On the target, a UPF0033 domain-containing protein from Betaproteobacteria, the binder covers a stretch of strands and adjoining loops where aliphatic side chains lie among charged and polar ones. The binder is a nanobody, numbered sequentially along its chain and not by an antibody scheme. All structures here are predicted, and the binding outcomes are computed from them, not measured.

Target sequence: MRLVRTVDCLGAMCPRPQLLTLKVLGEVEPGDVIEVVSDNPTAVEGFPALAQTLYCTHLATIRSGDSWQIYLRKGL

Starting nanobody: QVQLVESGGGLVQAEGSLRLSCLVSGDDFGDYLAGWYRQAPGKQREFVARINSNGRTSYADSVRGRFTISKDNSKKTLYLQMGSLQPEDTAVYYCRLAEYDLYWGQGTQVTVSS

Structure prediction before any mutation:
């Protein structure tokens, strides 16, 4: 899987993770995959539902130590 | 174009210390989410530490308290200070920059003897 962007959400409190993700989605093409890196468990928990609202497919959430990587594919 | 060159690896005795460096060529070093990963023989590459543009850090549980990630934007260099090293820390260590295009270094070997 080739990622085109990583969204740096370390230290970000809601709603910044959501806003940063929306910004980066505006900069990529449909079908592209982005990685969101967050250490905010509340934000991480909300990303599958957010992806649906933003016309993205939530591909995975992976925990690595005290942070998570969330993978989204941009829809049409 | 971004290139990454790791250095500072070597052979060290258990309980010893090493500092890894990753020199980054490119204009936007400070904008990247930067990190270190490692791969031991026969294992998959695993996350070690990362630092973002604001200096916020994150560590794998296995290294927290022993390793410190840092960077120097003026020197375009990412560092990993490794303390209290154990044989299980033996691996090839890779630096990574991730924000626009995903970039990896060639790796530097760290070997910890008992």
């Amino acid at each position: 899987m080739r990622l085109v962007r990583t969204v740096d959400c370390l230290g970000a409190m809601c709603p910044r993770p959501q806003l940063l993700t929306l910004k980066v989605l505006g900069e990529v093409e449909p079908g592209d995959v982005i990685e969101v890196v967050s250490d905010n468990p509340t934000a991480v928990e909300g990303f599958p539902a957010l992806a649906q609202t933003l016309y993205c497919t939530h591909l995975a959430t992976i925990r690595s130590g005290d942070s998570w990587q969330i993978y989204l594919r941009k829809g049409l | 174009q971004v290139q990454l060159v790791e250095s500072g690896g070597g052979l060290v005795q258990a309980e010893g210390s090493l500092r890894l460096s990753c020199l980054v060529s490119g204009d936007d070093f400070g904008d990247y989410l930067a990190g270190w990963y490692r791969q031991a023989p026969g294992k998959q590459r695993e996350f070690v530490a990362r630092i973002n543009s604001n200096g916020r850090t994150s560590y794998a549980d296995s290294v927290r308290g022993r390793f410190t990630i840092s960077k120097d934007n003026s020197k375009k260099t990412l560092y990993l200070q490794m303390g209290s090293l154990q044989p299980e820390d033996t691996a090839v260590y890779y630096c990574r920059l991730a924000e626009y295009d995903l970039y990896w270094g060639q790796g530097t070997q760290v070997t910890v003897s008992s």

Each variant is made from, and compared with, the best design so far, called the incumbent.

## Variant 1: Y100I

Compared with the incumbent, does Y100I in CDR3 improve binding?

Prediction: No, binding is on a par. The binder's Tyr100 rests against the target's Arg5, whereas isoleucine makes no lasting contact. The aromatic ring therefore seems to contribute little.

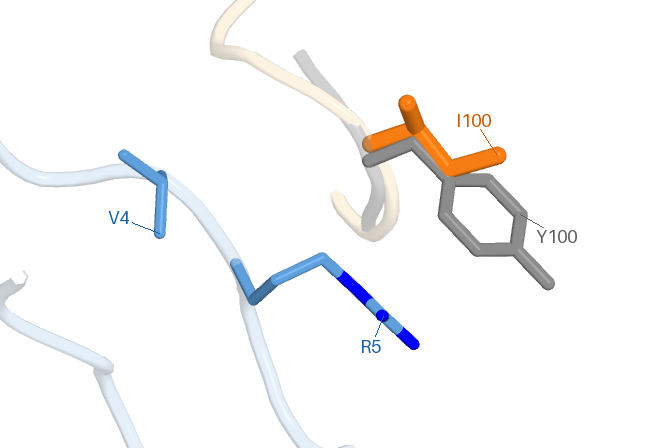
Y100I beside target Val4 and Arg5, with the old side chain gray, the new one orange and target residues blue. Throughout, dashed lines are the polar contacts of just the one model drawn; some don't hold up in repeat predictions, and the text doesn't count them.

## Variant 2: S58H

Claim: the CDR2 variant S58H and the incumbent bind about equally. True or false?

Prediction: False; the variant binds worse. Ser58 hydrogen-bonds to the target's Asp66 and Ser67. With histidine, no reliable binding arrangement emerges. A rigid ring may be unable to reproduce the bonds of the small hydroxyl.

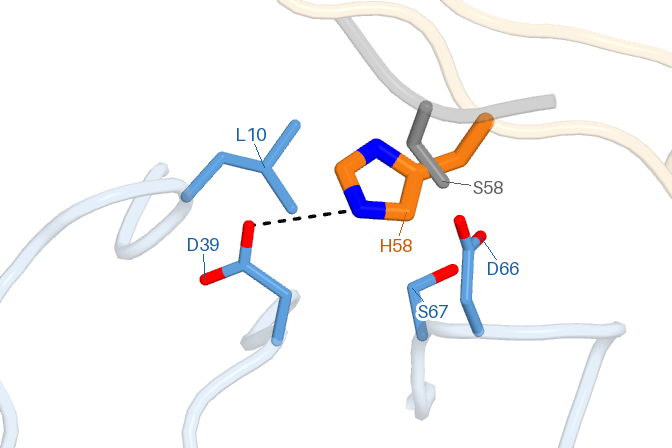
S58H with target Leu10, Asp39, Asp66 and Ser67.

## Variant 3: L33M

Does L33M in CDR1 make the association with the target less stable?

Prediction: No, stability is about the same. Leu33 sits against the target's Asp8 and Val37. Methionine, similarly sized and nonpolar, keeps these contacts and also reaches target Leu10. The binder's Asn52 loses its hydrogen bond to the Leu10 backbone, possibly offsetting the gain.

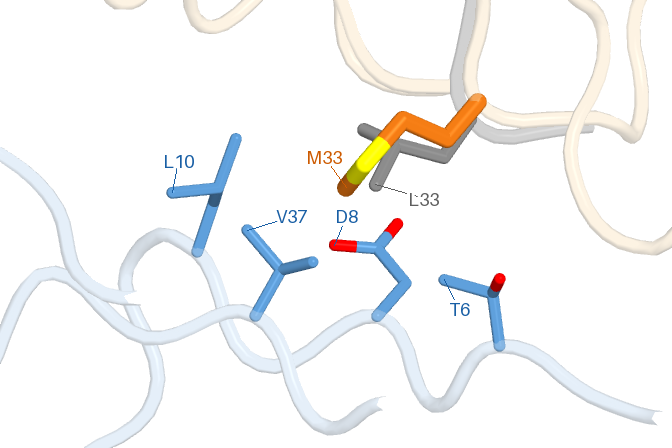
L33M with target Thr6, Asp8, Leu10 and Val37.

## Variant 4: N52F and Y100R

Do N52F in CDR2 and Y100R in CDR3 together improve on the incumbent?

Prediction: No, binding declines sharply. Asn52 hydrogen-bonds to the target's Asp8 and Leu10 backbone, which a phenylalanine side chain cannot do. Arg100 puts a positive charge where tyrosine meets target Arg5. The variant's placement is uncertain, and neither replacement can be blamed alone.

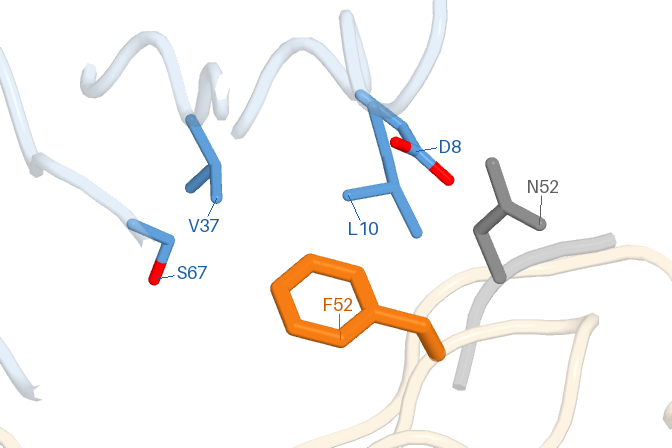
N52F with target Asp8, Leu10, Val37 and Ser67.

## Variant 5: L33T

Claim: the CDR1 variant L33T binds about as well as the incumbent. True or false?

Prediction: False; it binds much worse. No dependable model of the complex results. Threonine is shorter and more polar than leucine or methionine, and probably cannot fill the space against the target's Asp8 and Val37.

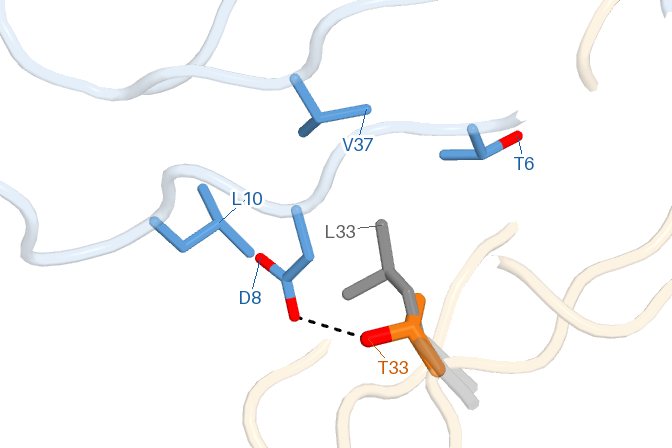
L33T with target Thr6, Asp8, Leu10 and Val37.

## Variant 6: L102A

Does L102A in CDR3 destabilize the association?

Prediction: No, stability hardly changes. Leu102 leans on the target's Leu3, and alanine is too short to maintain contact. This hydrophobic pairing appears dispensable.

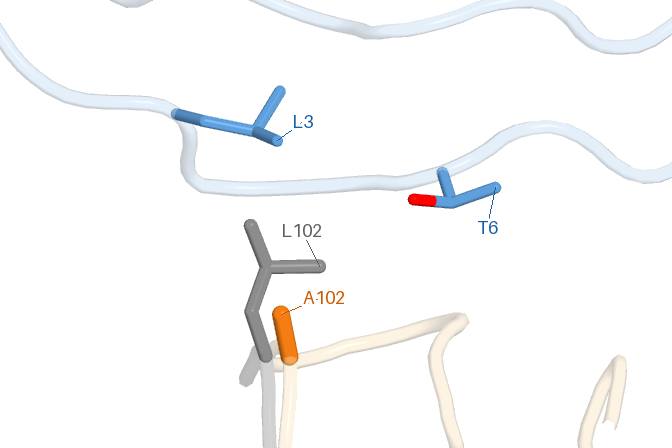
L102A with target Leu3 and Thr6.

## Variant 7: L33Y

Is binding improved over the incumbent by L33Y in CDR1?

Prediction: No, it falls steeply. The nanobody finds no convincing position on the target. Tyrosine's ring may be too bulky for leucine's place beside target Asp8 and Val37. Together, the replacements here suggest a need for a medium-sized nonpolar side chain.

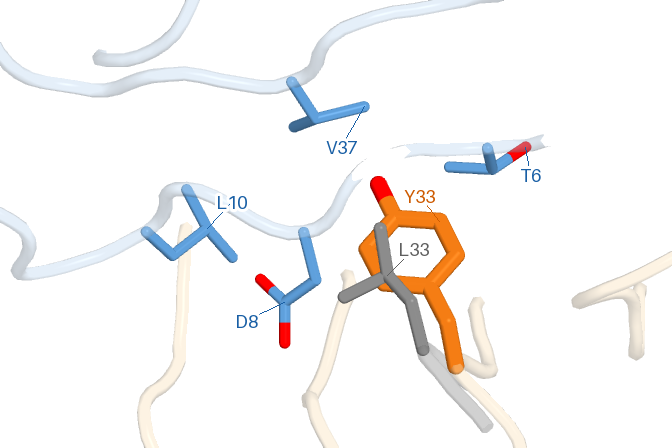
L33Y with target Thr6, Asp8, Leu10 and Val37.

## Variant 8: R56E

Claim: R56E in CDR2 leaves binding about equal to the incumbent's. True or false?

Prediction: False; binding is far weaker. Arg56 lies along the target's Leu10 and Gly11 and forms a salt bridge with Asp39. The variant cannot be placed with confidence, plausibly because glutamate turns that attraction into repulsion.

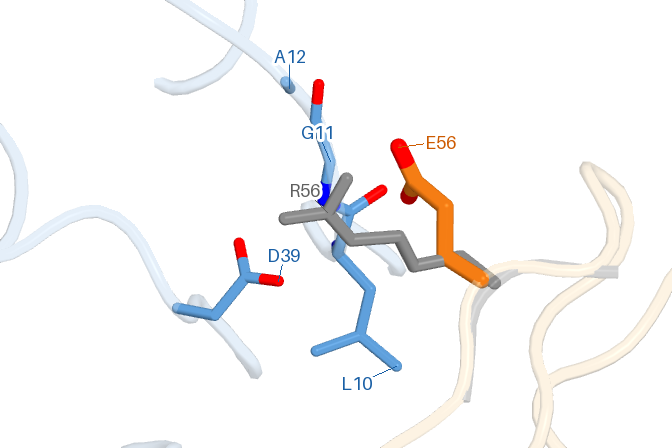
R56E laid onto the earlier design's pose, with target Leu10, Gly11, Ala12 and Asp39.

## Variant 9: Y100K

Does Y100K in CDR3 make the association less stable?

Prediction: No, it becomes more stable. Like tyrosine, Lys100 lies against the target's Arg5, but it adds a hydrogen bond through its own backbone. Since both side chains are positive, their charges cannot explain the gain; flexible lysine may instead let the loop settle better. Y100K is carried forward.

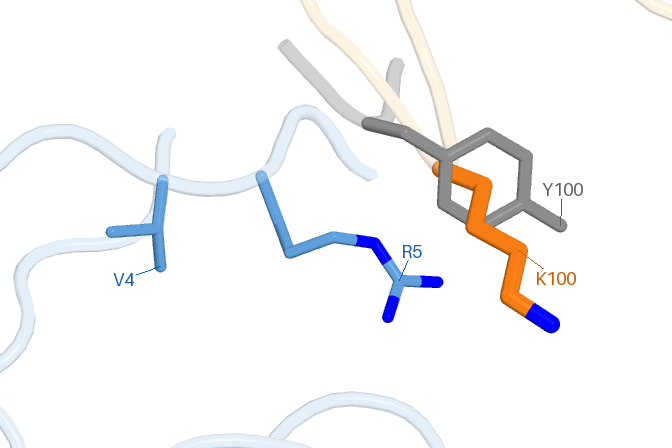
Y100K with target Val4 and Arg5.

## Variant 10: R50Q

Compared with the incumbent, now carrying Lys100, does R50Q in CDR2 improve binding?

Prediction: No, binding is comparable. Arg50 touches the target's Leu10 and Val37 and hydrogen-bonds to Ser67. Glutamine loses Val37 but keeps the others, suggesting that a flexible polar side chain suffices without a charge. The binder also loses Ser58's hydrogen bond and Arg64's packing with target Asp66, at no evident net cost.

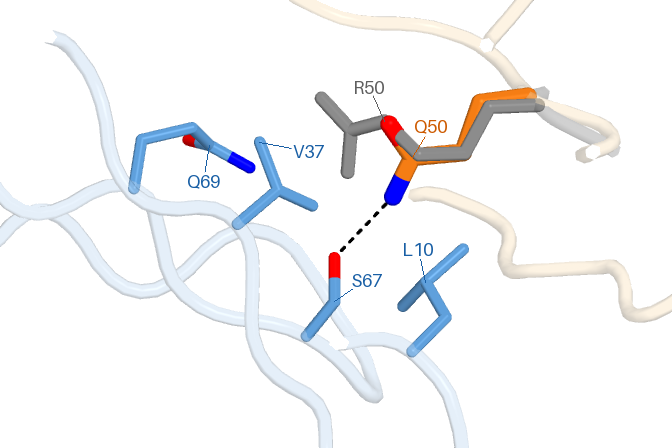
R50Q with target Leu10, Val37, Ser67 and Gln69.

## Variant 11: R50Y

Claim: the CDR2 variant R50Y and the incumbent are evenly matched in binding. True or false?

Prediction: False; the variant is much weaker. Its binding geometry is unresolved. Tyrosine can form hydrogen bonds, but its stiff ring probably cannot fit past target Leu10 and reach Ser67 as arginine and glutamine do.

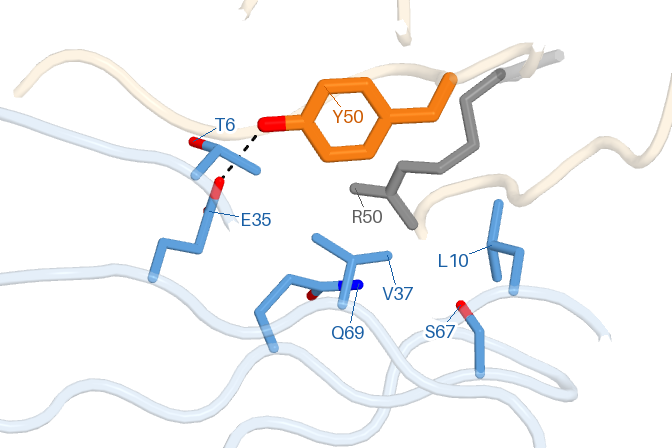
R50Y with target Thr6, Leu10, Glu35, Val37, Ser67 and Gln69.

## Variant 12: E99Q

Is the association less stable with E99Q in CDR3?

Prediction: No, stability increases. Glu99 hydrogen-bonds through its backbone to the target's Arg5 and Thr6, but holds a negative charge near target Asp8. Neutral Gln99 only grazes Arg5, and the binder's Asn52 stops packing against target Leu10. Relief from repulsion probably outweighs these losses. E99Q joins Y100K in the incumbent.

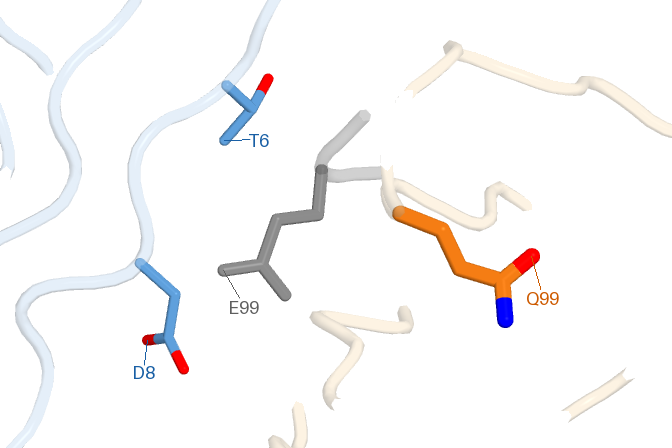
E99Q with target Thr6 and Asp8.

## Variant 13: N52D

Does N52D in CDR2 give better binding than the incumbent?

Prediction: No, binding drops greatly. Asn52 touches and hydrogen-bonds to the target's Asp8. Aspartate has nearly the same shape, yet yields no trustworthy complex. The likely cause is a negative charge facing Asp8 in place of a hydrogen-bond donor.

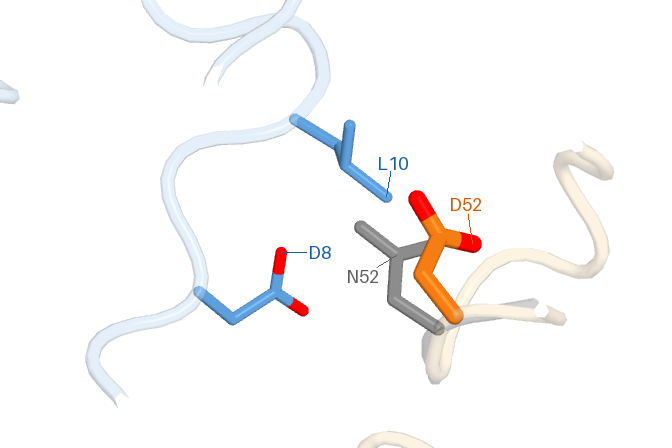
N52D with target Asp8 and Leu10.

## Variant 14: R50P and L102R

Claim: with R50P in CDR2 and L102R in CDR3, binding stays about equal. True or false?

Prediction: False; it is far worse. Pro50 keeps only target Leu10, losing Val37 and the hydrogen bond to Ser67. Leu102 in this incumbent contacts target Leu3, Val4 and Arg5; Arg102 retains Val4 and gains a salt bridge with target Asp32.

Elsewhere, the binder's Phe47 picks up target Gln69, while Tyr59 and Lys100 lose their backbone hydrogen bonds to target Asp66 and Arg5, respectively. Proline may distort the binder's backbone, but the replacements' effects cannot be separated.

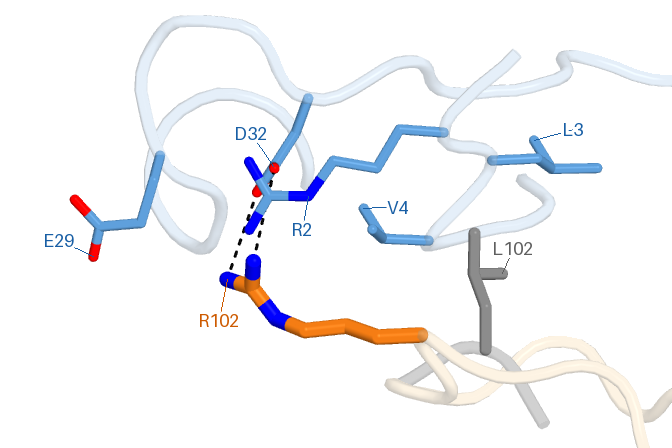
L102R with the old binder laid onto the new pose, near target Arg2, Leu3, Val4, Glu29 and Asp32.

## Variant 15: R96L

Does R96L in CDR3 reduce the stability of the complex?

Prediction: Yes, by a wide margin. Arg96 forms a salt bridge with the target's Glu35 and a hydrogen bond with Thr6. Leucine's side chain can supply neither, which probably explains why no credible docked arrangement is found.

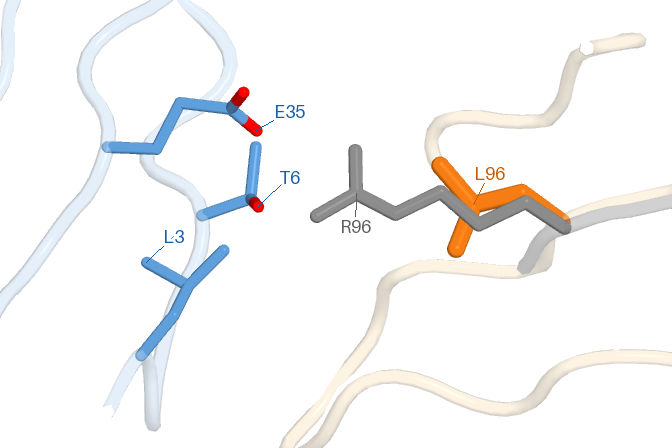
R96L laid onto the earlier design's pose, with target Leu3, Thr6 and Glu35.

## Variant 16: R96K and K100Q

Do R96K and K100Q, both in CDR3, improve binding over the incumbent?

Prediction: No, binding declines. Lys96 preserves the salt bridge with target Glu35 but loses the bond to Thr6. Gln100 keeps the backbone bond to target Arg5, adds a side-chain bond and removes the like charge. That looks favorable, making the lost Thr6 bond a suspect, though this pair cannot establish it.

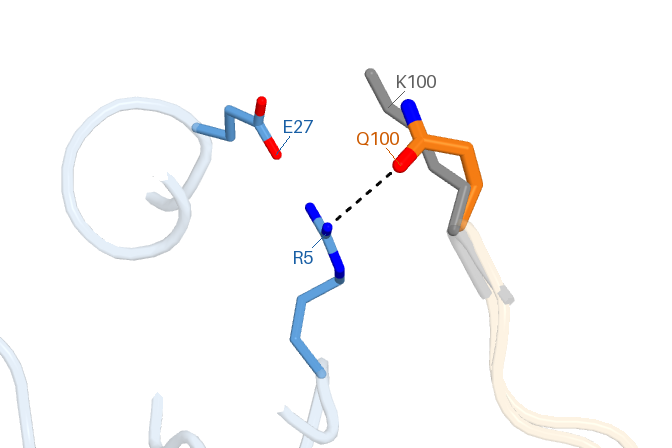
K100Q with target Arg5 and Glu27.

## Variant 17: S58R and D101N

Claim: the variant with S58R in CDR2 and D101N in CDR3 binds about as well as the incumbent. True or false?

Prediction: False; it binds better. Ser58 here hydrogen-bonds only to target Ser67. Arg58 stretches across the target's Leu10, Asp39, Asp66 and Ser67 and forms a salt bridge with Asp39, while the binder's Arg50 gains a hydrogen bond to target Gln69. Neither Asp101 nor Asn101 makes a persistent contact. This comparison alone cannot divide the credit, and both replacements are carried forward.

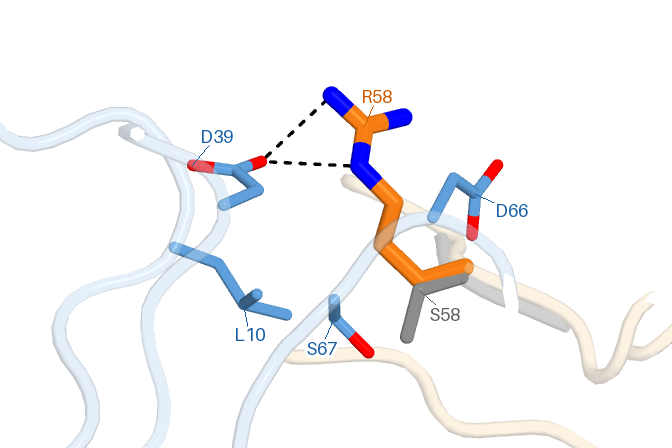
S58R with target Leu10, Asp39, Asp66 and Ser67.

## Variant 18: R50I

Does R50I in CDR2 make the association less stable?

Prediction: Yes, much less. Arg50 now lies against the target's Leu10, Val37 and Gln69, and hydrogen-bonds to Ser67 and Gln69. Isoleucine reaches only Leu10, and the binder's Arg96 loses its bond to target Thr6. Hydrophobic contact alone seems insufficient here, consistent with the tolerance for glutamine.

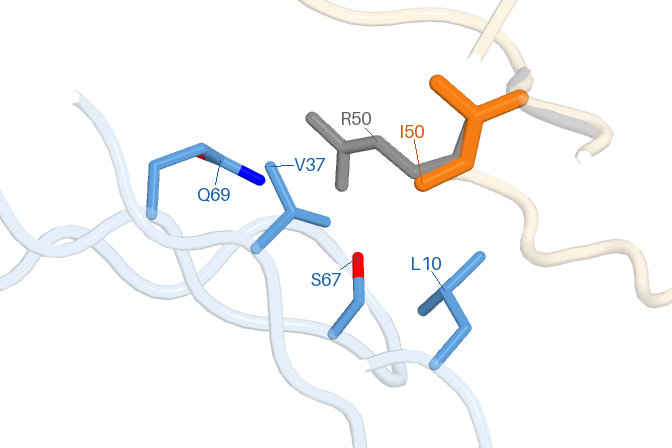
R50I with target Leu10, Val37, Ser67 and Gln69.

## Variant 19: R58S

Compared with the incumbent, does R58S in CDR2 improve binding?

Prediction: No, binding weakens. Serine hydrogen-bonds to target Asp66 and Ser67, but arginine's broad packing and salt bridge with Asp39 disappear, as does the bond from the binder's Arg50 to target Gln69. Because Asn101 stays in place, this isolates a benefit from Arg58. Unlike histidine, arginine may have the reach and charge to engage Asp39.

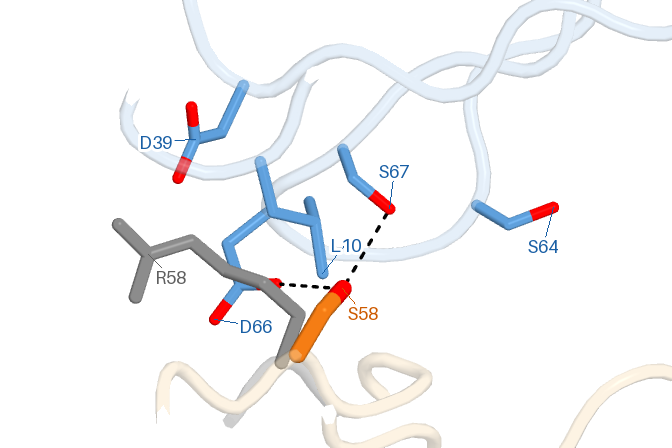
R58S with target Leu10, Asp39, Ser64, Asp66 and Ser67.

## What the target favors

The best design overall is variant 17, carrying S58R, E99Q, Y100K and D101N. It is predicted to bind far better than the starting nanobody, with a confidently modelled interface.

Final nanobody: QVQLVESGGGLVQAEGSLRLSCLVSGDDFGDYLAGWYRQAPGKQREFVARINSNGRTRYADSVRGRFTISKDNSKKTLYLQMGSLQPEDTAVYYCRLAQKNLYWGQGTQVTVSS

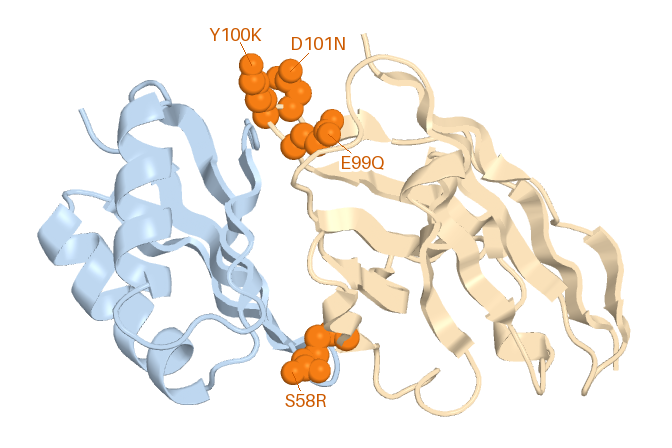
The whole final complex, with the target pale blue, the binder pale orange and side chains that differ from the start as orange spheres.

The predictions favor long, positive side chains facing the target's acids: binder Arg56 and Arg58 at Asp39, and Arg96 at Glu35, where it also bonds to Thr6. Binder position 50 does best with a flexible polar residue, arginine or glutamine, that reaches target Ser67. Position 33 suits leucine or methionine against target Val37.

Near target Asp8, neutral amides are favored at binder positions 52 and 99. Lysine is preferred to tyrosine at 100, where the bond to target Arg5 comes from the backbone, and position 102 tolerates alanine. Binder Phe47, Tyr59, Arg64 and Ala98 also contact the target but are untested.

The predictions argue against acidic residues at binder positions 52, 56 and 99, threonine or tyrosine at 33, tyrosine or isoleucine at 50, histidine at 58 and leucine at 96.